Biochemist: Here is the target, a thioesterase from Fulvivirga, possibly one domain of it: MKQFITRFEVKWSDVDPNMHLRHTVYLDYADQARIRFFDRNGLAFRRLQELGVGPIIFGTQTNYLREIMLTEKLSMDCHLVELSPDGRKWHIRHNVYKEDGTLAAELNYRGAWLDLQARKIVAPPEEVTRVMNLMGKESIEI
And here is the starting binder, a nanobody, numbered straight along its chain rather than by an antibody scheme: DVQLQESGGGLVQAGGSLRLSCAASGSVDDLVIMGWWRQAPGKEREFVARIMNGGDILLADSVKGRFTISIDSAENTLALQMNRLKPEDTAVYYCFASSNGDYWGQGTQVTVSS

The two are predicted to dock like this:
Amino acid sequence: MKQFITRFEVKWSDVDPNMHLRHTVYLDYADQARIRFFDRNGLAFRRLQELGVGPIIFGTQTNYLREIMLTEKLSMDCHLVELSPDGRKWHIRHNVYKEDGTLAAELNYRGAWLDLQARKIVAPPEEVTRVMNLMGKESIEI
Amino acid sequence: DVQLQESGGGLVQAGGSLRLSCAASGSVDDLVIMGWWRQAPGKEREFVARIMNGGDILLADSVKGRFTISIDSAENTLALQMNRLKPEDTAVYYCFASSNGDYWGQGTQVTVSS
Repeated sequence: MKQFITRFEVKWSDVDPNMHLRHTVYLDYADQARIRFFDRNGLAFRRLQELGVGPIIFGTQTNYLREIMLTEKLSMDCHLVELSPDGRKWHIRHNVYKEDGTLAAELNYRGAWLDLQARKIVAPPEEVTRVMNLMGKESIEI
Repeated sequence: DVQLQESGGGLVQAGGSLRLSCAASGSVDDLVIMGWWRQAPGKEREFVARIMNGGDILLADSVKGRFTISIDSAENTLALQMNRLKPEDTAVYYCFASSNGDYWGQGTQVTVSS
């Protein structure tokens, strides 16, 4: 088992009045999981700004399968499902696991890379495409 | 799809030990979590233990200090070592795995006599 995992503890502010994780918070956790992956692989937010590119999301699709409760520790993976040949369009999936290991949600993100200055969808620099292809794998640097 | 096959269940006296095994086959490279749940007669299925990618282990409070979970990633085999067994540990034990879906074994009976 070699998937990239980000862990979260559900906070008081993350739940609705029934003490269930609010549906919008799943998206916030997914954003953090992707940011953590990029940061761990040399593409922190500052580096993306220097490269002049940023991700843009065209659509999301989420299936909510099981409730997640206040104070529960959950885990989220990060998978590259598909990357276009030039790397400009991507499909990333996050599975969300309850503390007991059962699948709680599936989040699918479809997006592209935007040239921040030209404001056009572009093939990103090779540095970015290389990191995208590591998604869901351990990195080893020398 | 992932297929799970449990083994090692049986009858044991209170205070005794059993080791359960679960072999996983099929699309096993995508697995993130493996674990054990149990169901006693007339009760709901309850969590026992799970192990995640990176070796993160969680045990139910009722089995902490008595049960140990481990995985052989090369063989895709999950084990549950059960020590100091009590009559209340009597249940059908189910192997469990999760990735882009939840997968369950058929179950193995564990009976602890007093």
What does the site look like?

Structural biologist: The target offers strand residues R7, S75, H79, R93, N95, Y97 and K98, flanked by loops holding M1 to Q3, I5, R66, D77 and E99 to L103. So there is an aromatic ring, Y97, with basic side chains around it and an acidic patch at E99 and D100. The binder covers this with its three CDR loops plus framework residues W37 and F47. Structures and binding outcomes alike are computed from modelled interfaces; nothing here has been measured.

Biochemist: The first trial is D30Q + R50H, made on the starting design, our first reference. In CDR1, D30 only grazes the target's Q3. In CDR2, R50 sits near the target's R7, also positive, and its side chain hydrogen-bonds to the backbone of E99. Is the pair an upgrade over the reference for binding?

Structural biologist: No, it's predicted to be a sideways move, so the reference stays. Q30 now grazes H79, while H50 rests against D100 and loses the bond to E99. Perhaps relief from the neighbouring positive charge offsets that loss.

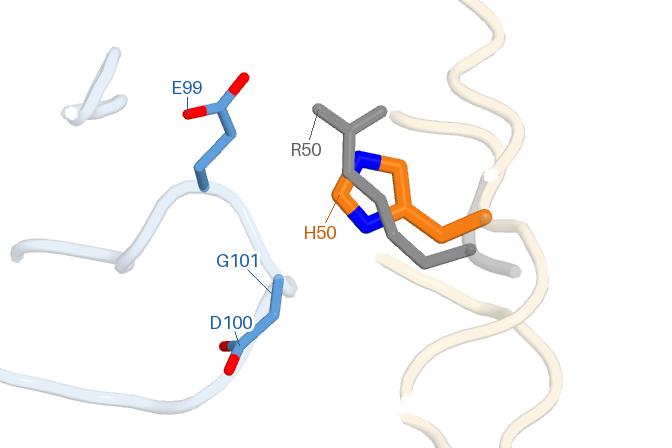
Close-up of R50H, with the old side chain in gray, the new one in orange and target residues E99, D100 and G101 in blue. In every panel, a dashed line is a polar contact in that particular model; only those that persist from model to model count as bonds in the text.

Biochemist: Next is I33V + S99G. I33, in CDR1, lies against the target's Y97 and G101. S99, in CDR3, hydrogen-bonds to Y97 through its backbone. Is binding preserved, improved or reduced?

Structural biologist: Improved, by prediction, and this double variant becomes the reference. V33 keeps both neighbours, and the backbone of G99 now bonds to N95 as well as Y97. That extra bond may help, but the two substitutions came together, so neither can claim the gain.

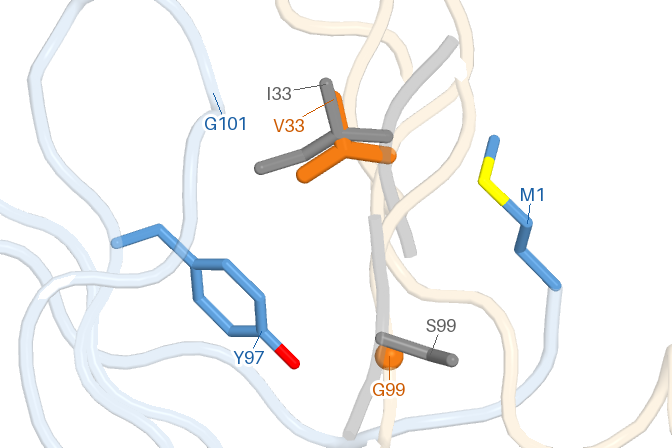
Close-up of I33V and S99G beside target residues M1, Y97 and G101.

Biochemist: Now V32Y, in CDR1. V32 nestles among the target's Q3, I5, D77 and Y97. Would this substitution damage the interface?

Structural biologist: Yes, predicted binding suffers badly, and the reference stands. Y32 still meets Q3 and Y97 but loses I5 and D77. Elsewhere, M52 comes away from S75 and D56 from R7, while M34 and N76 pick up I142. The likely reason is size: tyrosine is much bulkier than valine.

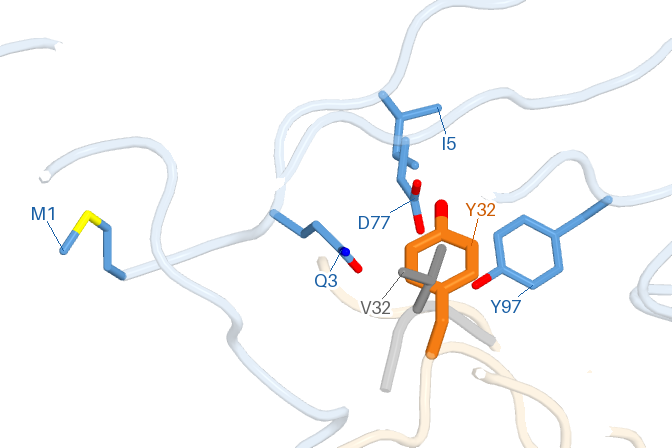
Close-up of V32Y with target residues M1, Q3, I5, D77 and Y97.

Biochemist: The next trial is F96K + G99A, both in CDR3. F96 lies against the target's G101 and T102; G99 makes those backbone bonds to N95 and Y97. Does the pair strengthen or weaken the complex?

Structural biologist: It weakens it, according to the prediction, so the reference is unchanged. A99 keeps both backbone bonds. K96 swaps its packing for a hydrogen bond to T102, W37 loses touch with T102, and D102 loses its salt bridge to R66. S98 does gain a bond to the backbone of G101. Losing a greasy aromatic at 96 is a plausible cause, though the pair can't be separated.

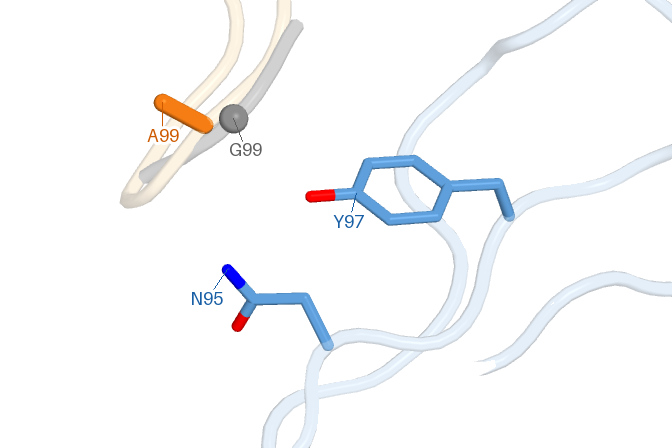
Close-up of G99A with target residues N95 and Y97.

Biochemist: Then R50L + G55V, both in CDR2. R50 is still near R7, bonded to the backbone of E99, and now also touches D100. G55 has no steady target contact. Is this an upgrade?

Structural biologist: No, it's a large predicted downgrade, and the reference holds. The model settles on no reliable placement, so new contacts can't be read. Leucine's side chain cannot make R50's hydrogen bond, which may contribute, but V55 could share the blame.

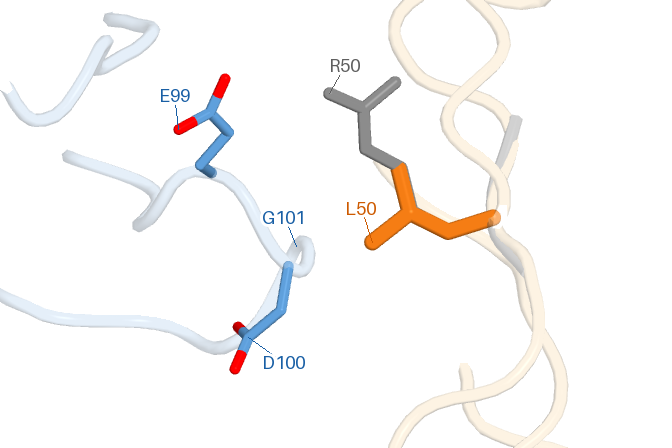
Close-up of R50L laid onto the earlier design's pose, with target residues E99, D100 and G101.

Biochemist: Back to CDR1 for D29W. D29 reaches the target's Q3 with a backbone hydrogen bond. What happens to binding?

Structural biologist: It is preserved, as far as the prediction can tell, and the reference stays. W29 has no lasting contact with the target. The lost backbone bond seems to have counted for little, and the large ring finds nothing to hold.

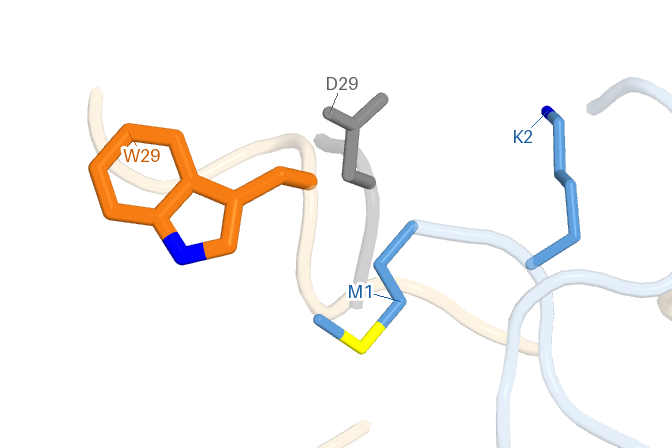
Close-up of D29W with target residues M1 and K2.

Biochemist: Its neighbour L31 lightly brushes the target's M1, K2 and Q3. Would L31G damage the interface?

Structural biologist: Yes, predicted binding drops sharply, so we keep the reference. The variant has no dependable modelled pose. Glycine removes the whole hydrophobic side chain, but contacts as light as L31's don't explain so large a loss.

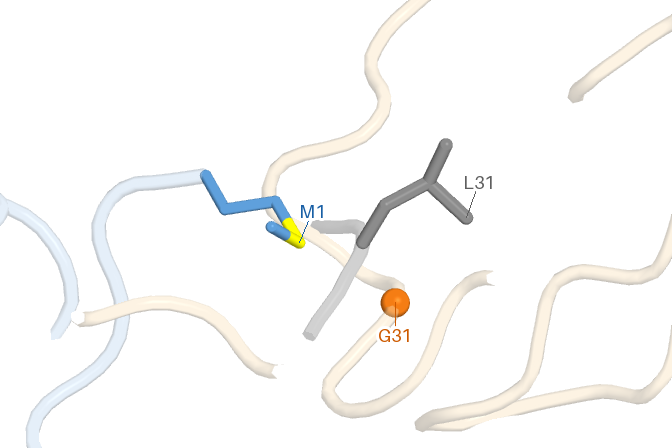
Close-up of L31G laid onto the earlier design's pose, with target residue M1.

Biochemist: Next, G54R + S98V. G54, in CDR2, comes just within reach of the target's E141. S98, in CDR3, rests on Y97. Stronger or weaker?

Structural biologist: Much weaker, by prediction, and the reference remains. Again the binder can't be placed with confidence. Both new side chains are bulkier, and R54 adds charge; either could be responsible.

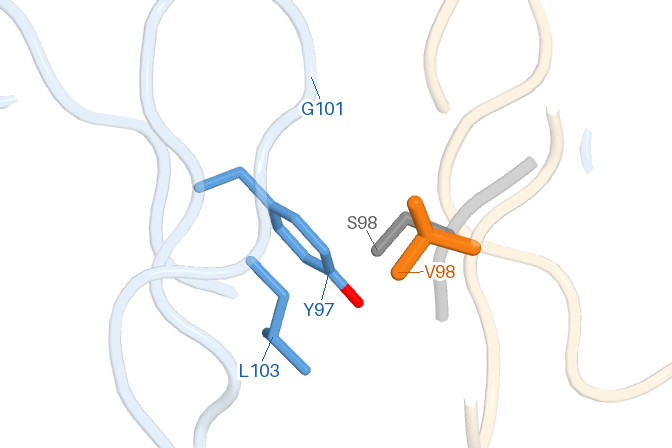
Close-up of S98V with target residues Y97, G101 and L103.

Biochemist: N100S is also in CDR3. N100 hydrogen-bonds to the target's R93 and N95. Is serine an upgrade there?

Structural biologist: No, it's a sideways move in the predictions, and the reference stays. S100 keeps the bond to R93 but not the one to N95. Serine is shorter yet still polar, which probably preserves enough.

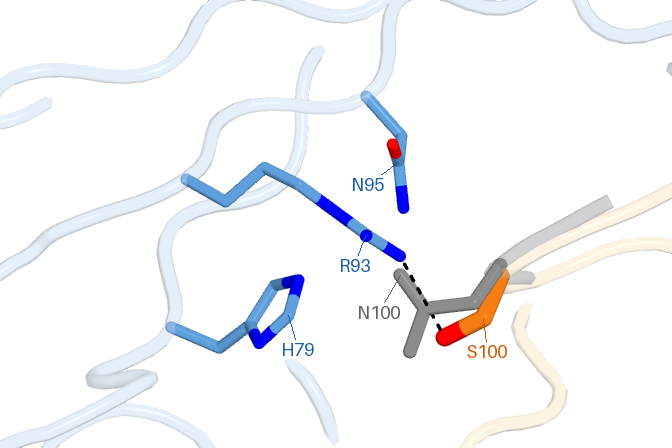
Close-up of N100S with target residues H79, R93 and N95.

Biochemist: Now S98A by itself, with S98 still resting on Y97. Is binding preserved, improved or reduced?

Structural biologist: Preserved, on the prediction, with no change of reference. A98 still touches Y97, and M52 now does too. The serine's hydroxyl appears dispensable, as expected if small size is what matters here.

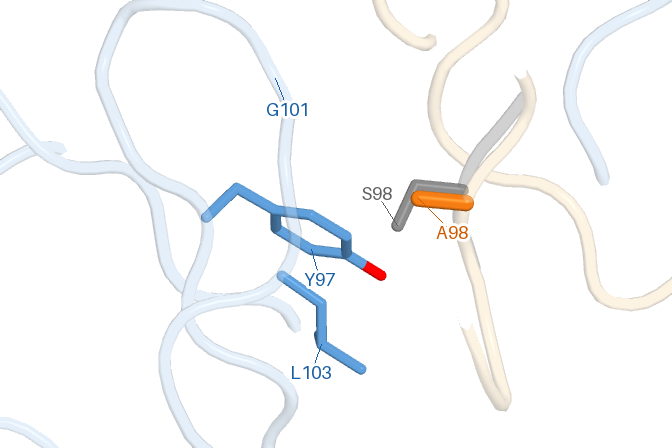
Close-up of S98A with target residues Y97, G101 and L103.

Biochemist: N53D + F96Y joins CDR2 and CDR3. N53 lies along the target's M1, K2 and Q3, and its side chain bonds to the backbone of Q3. F96 covers G101 and T102. Does the pair damage the interface?

Structural biologist: No, predicted binding likely holds, and the reference is kept. D53 keeps its neighbours and bonds to the backbone of K2 as well as Q3. Y96 keeps its packing and bonds to the backbone of L103, but D102 gives up its own bond there. The pose shifts, bringing L31 onto M1 and S98 into a bond with the backbone of G101. Gains and losses may simply cancel.

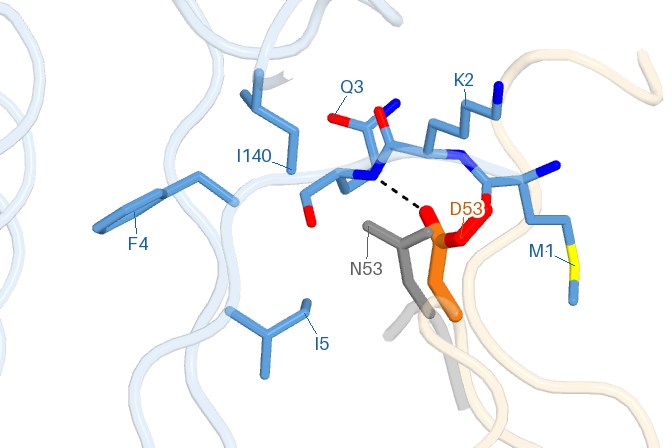
Close-up of N53D with target residues M1, K2, Q3, F4, I5 and I140.

Biochemist: D30G + L31I returns to CDR1. D30 skims Q3 and H79, and L31 skims M1, K2 and Q3. Stronger or weaker?

Structural biologist: Neither, by prediction, so the reference stays. G30 grazes S139, I31 forms a backbone-to-backbone hydrogen bond with I140, and M52 reaches Y97. Isoleucine matches leucine in size and greasiness, which probably explains the tolerance at 31.

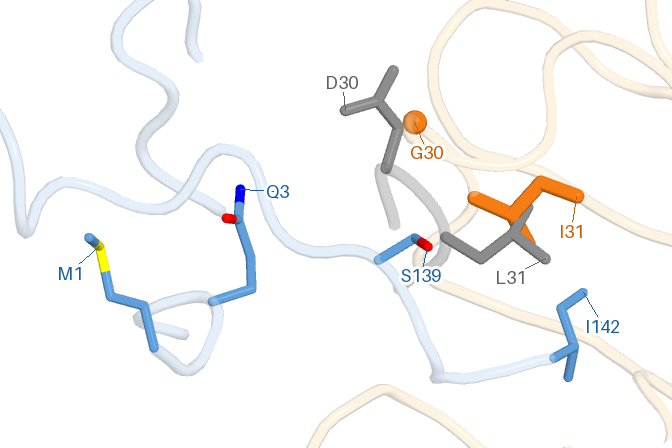
Close-up of L31I and D30G with target residues M1, Q3, S139 and I142.

Biochemist: Next is G55D, in CDR2, where G55 still has no steady contact. Is it an upgrade?

Structural biologist: Yes, it's a predicted upgrade, and it becomes the reference. D55 forms a salt bridge with the target's K2. The pose shifts too: M52 gains Y97, while D56 no longer lies against R7. The new pairing of opposite charges is the likely source of the gain.

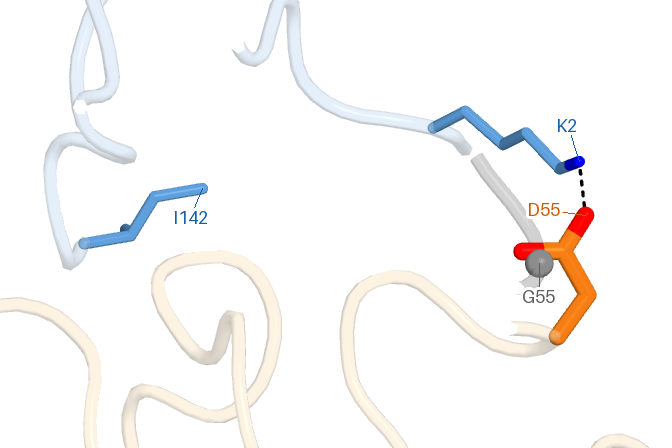
Close-up of G55D with target residues K2 and I142.

Biochemist: And D102E, in CDR3? D102 holds a salt bridge to the target's R66 and a hydrogen bond to the backbone of L103. What happens to binding?

Structural biologist: It improves, by prediction, and E102 enters the reference. It keeps both interactions and also lies against T102 and L103. D29 regains its backbone bond to Q3, V32 touches Q3, and S98 bonds to the backbone of G101. Against that, S98 leaves Y97 and G99 loses its backbone bonds to N95 and Y97. Glutamate has the same charge on a longer side chain, which probably allows the added contact.

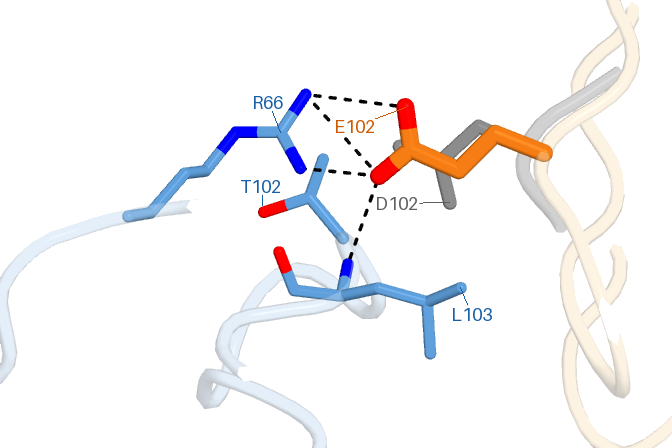
Close-up of D102E with target residues R66, T102 and L103.

Biochemist: M52W is in CDR2. M52 sits against the target's S75 and Y97. Would tryptophan damage the interface?

Structural biologist: Yes, predicted binding suffers heavily, and the reference stands. Yet W52 still touches S75 and Y97, V32 gains I5, and S98 gains Y97. The contacts don't explain the loss; the extra bulk of tryptophan is only a suspect.

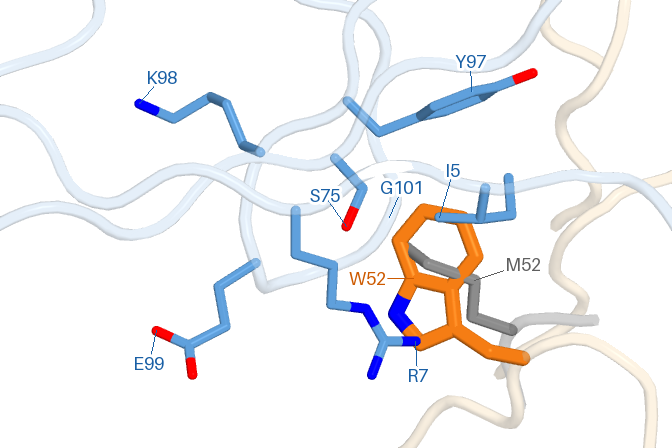
Close-up of M52W with target residues I5, R7, S75, Y97, K98, E99 and G101.

Biochemist: That was the last trial. Which design is best overall?

Structural biologist: The reference carrying I33V, S99G, G55D and D102E, predicted to bind far better than the starting design: DVQLQESGGGLVQAGGSLRLSCAASGSVDDLVVMGWWRQAPGKEREFVARIMNGDDILLADSVKGRFTISIDSAENTLALQMNRLKPEDTAVYYCFASGNGEYWGQGTQVTVSS

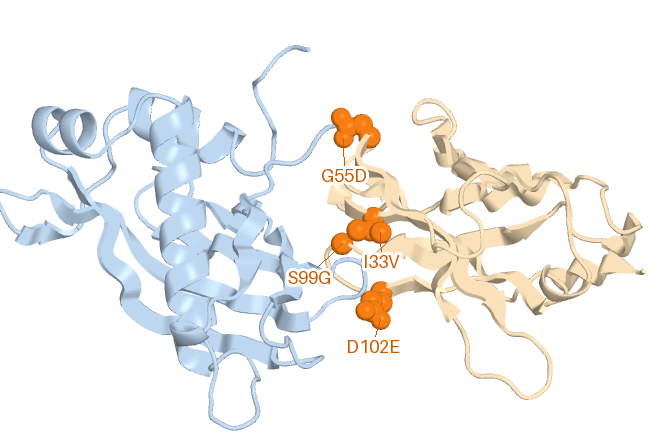
The whole final complex, with the target in pale blue, the binder in pale orange and the side chains that differ from the start as orange spheres.

Biochemist: So what does this target want from a binder?

Structural biologist: The predictions favor acids facing its basic residues: D55 toward K2, D56 toward R7 and E102 toward R66. At 102, the longer acid does better than the shorter one.

Around Y97 and G101, they favor compact hydrophobic side chains at 32 and 33, with methionine at 52. Tyrosine at 32 and tryptophan at 52 each cost a great deal on their own. Position 98 accepts serine or alanine; valine there failed only alongside G54R, so its own effect is open.

At 96, keep an aromatic against G101 and T102. Tyrosine held level together with N53D, while lysine did worse together with G99A. At 50, a side chain that can hydrogen-bond or carry charge looks safer than leucine, though leucine was tried only with G55V. Histidine held level alongside D30Q.

Position 31 wants a greasy side chain, not glycine. Polar residues suit 53 and 100, where N53 bonds to the backbone of Q3 and N100 to R93 and N95. Positions 29 and 30 tolerate change but offered no gain. Above all, avoid adding bulk where the binder already fits closely. All of this is what the models favor, and whether any of these designs binds remains to be tested.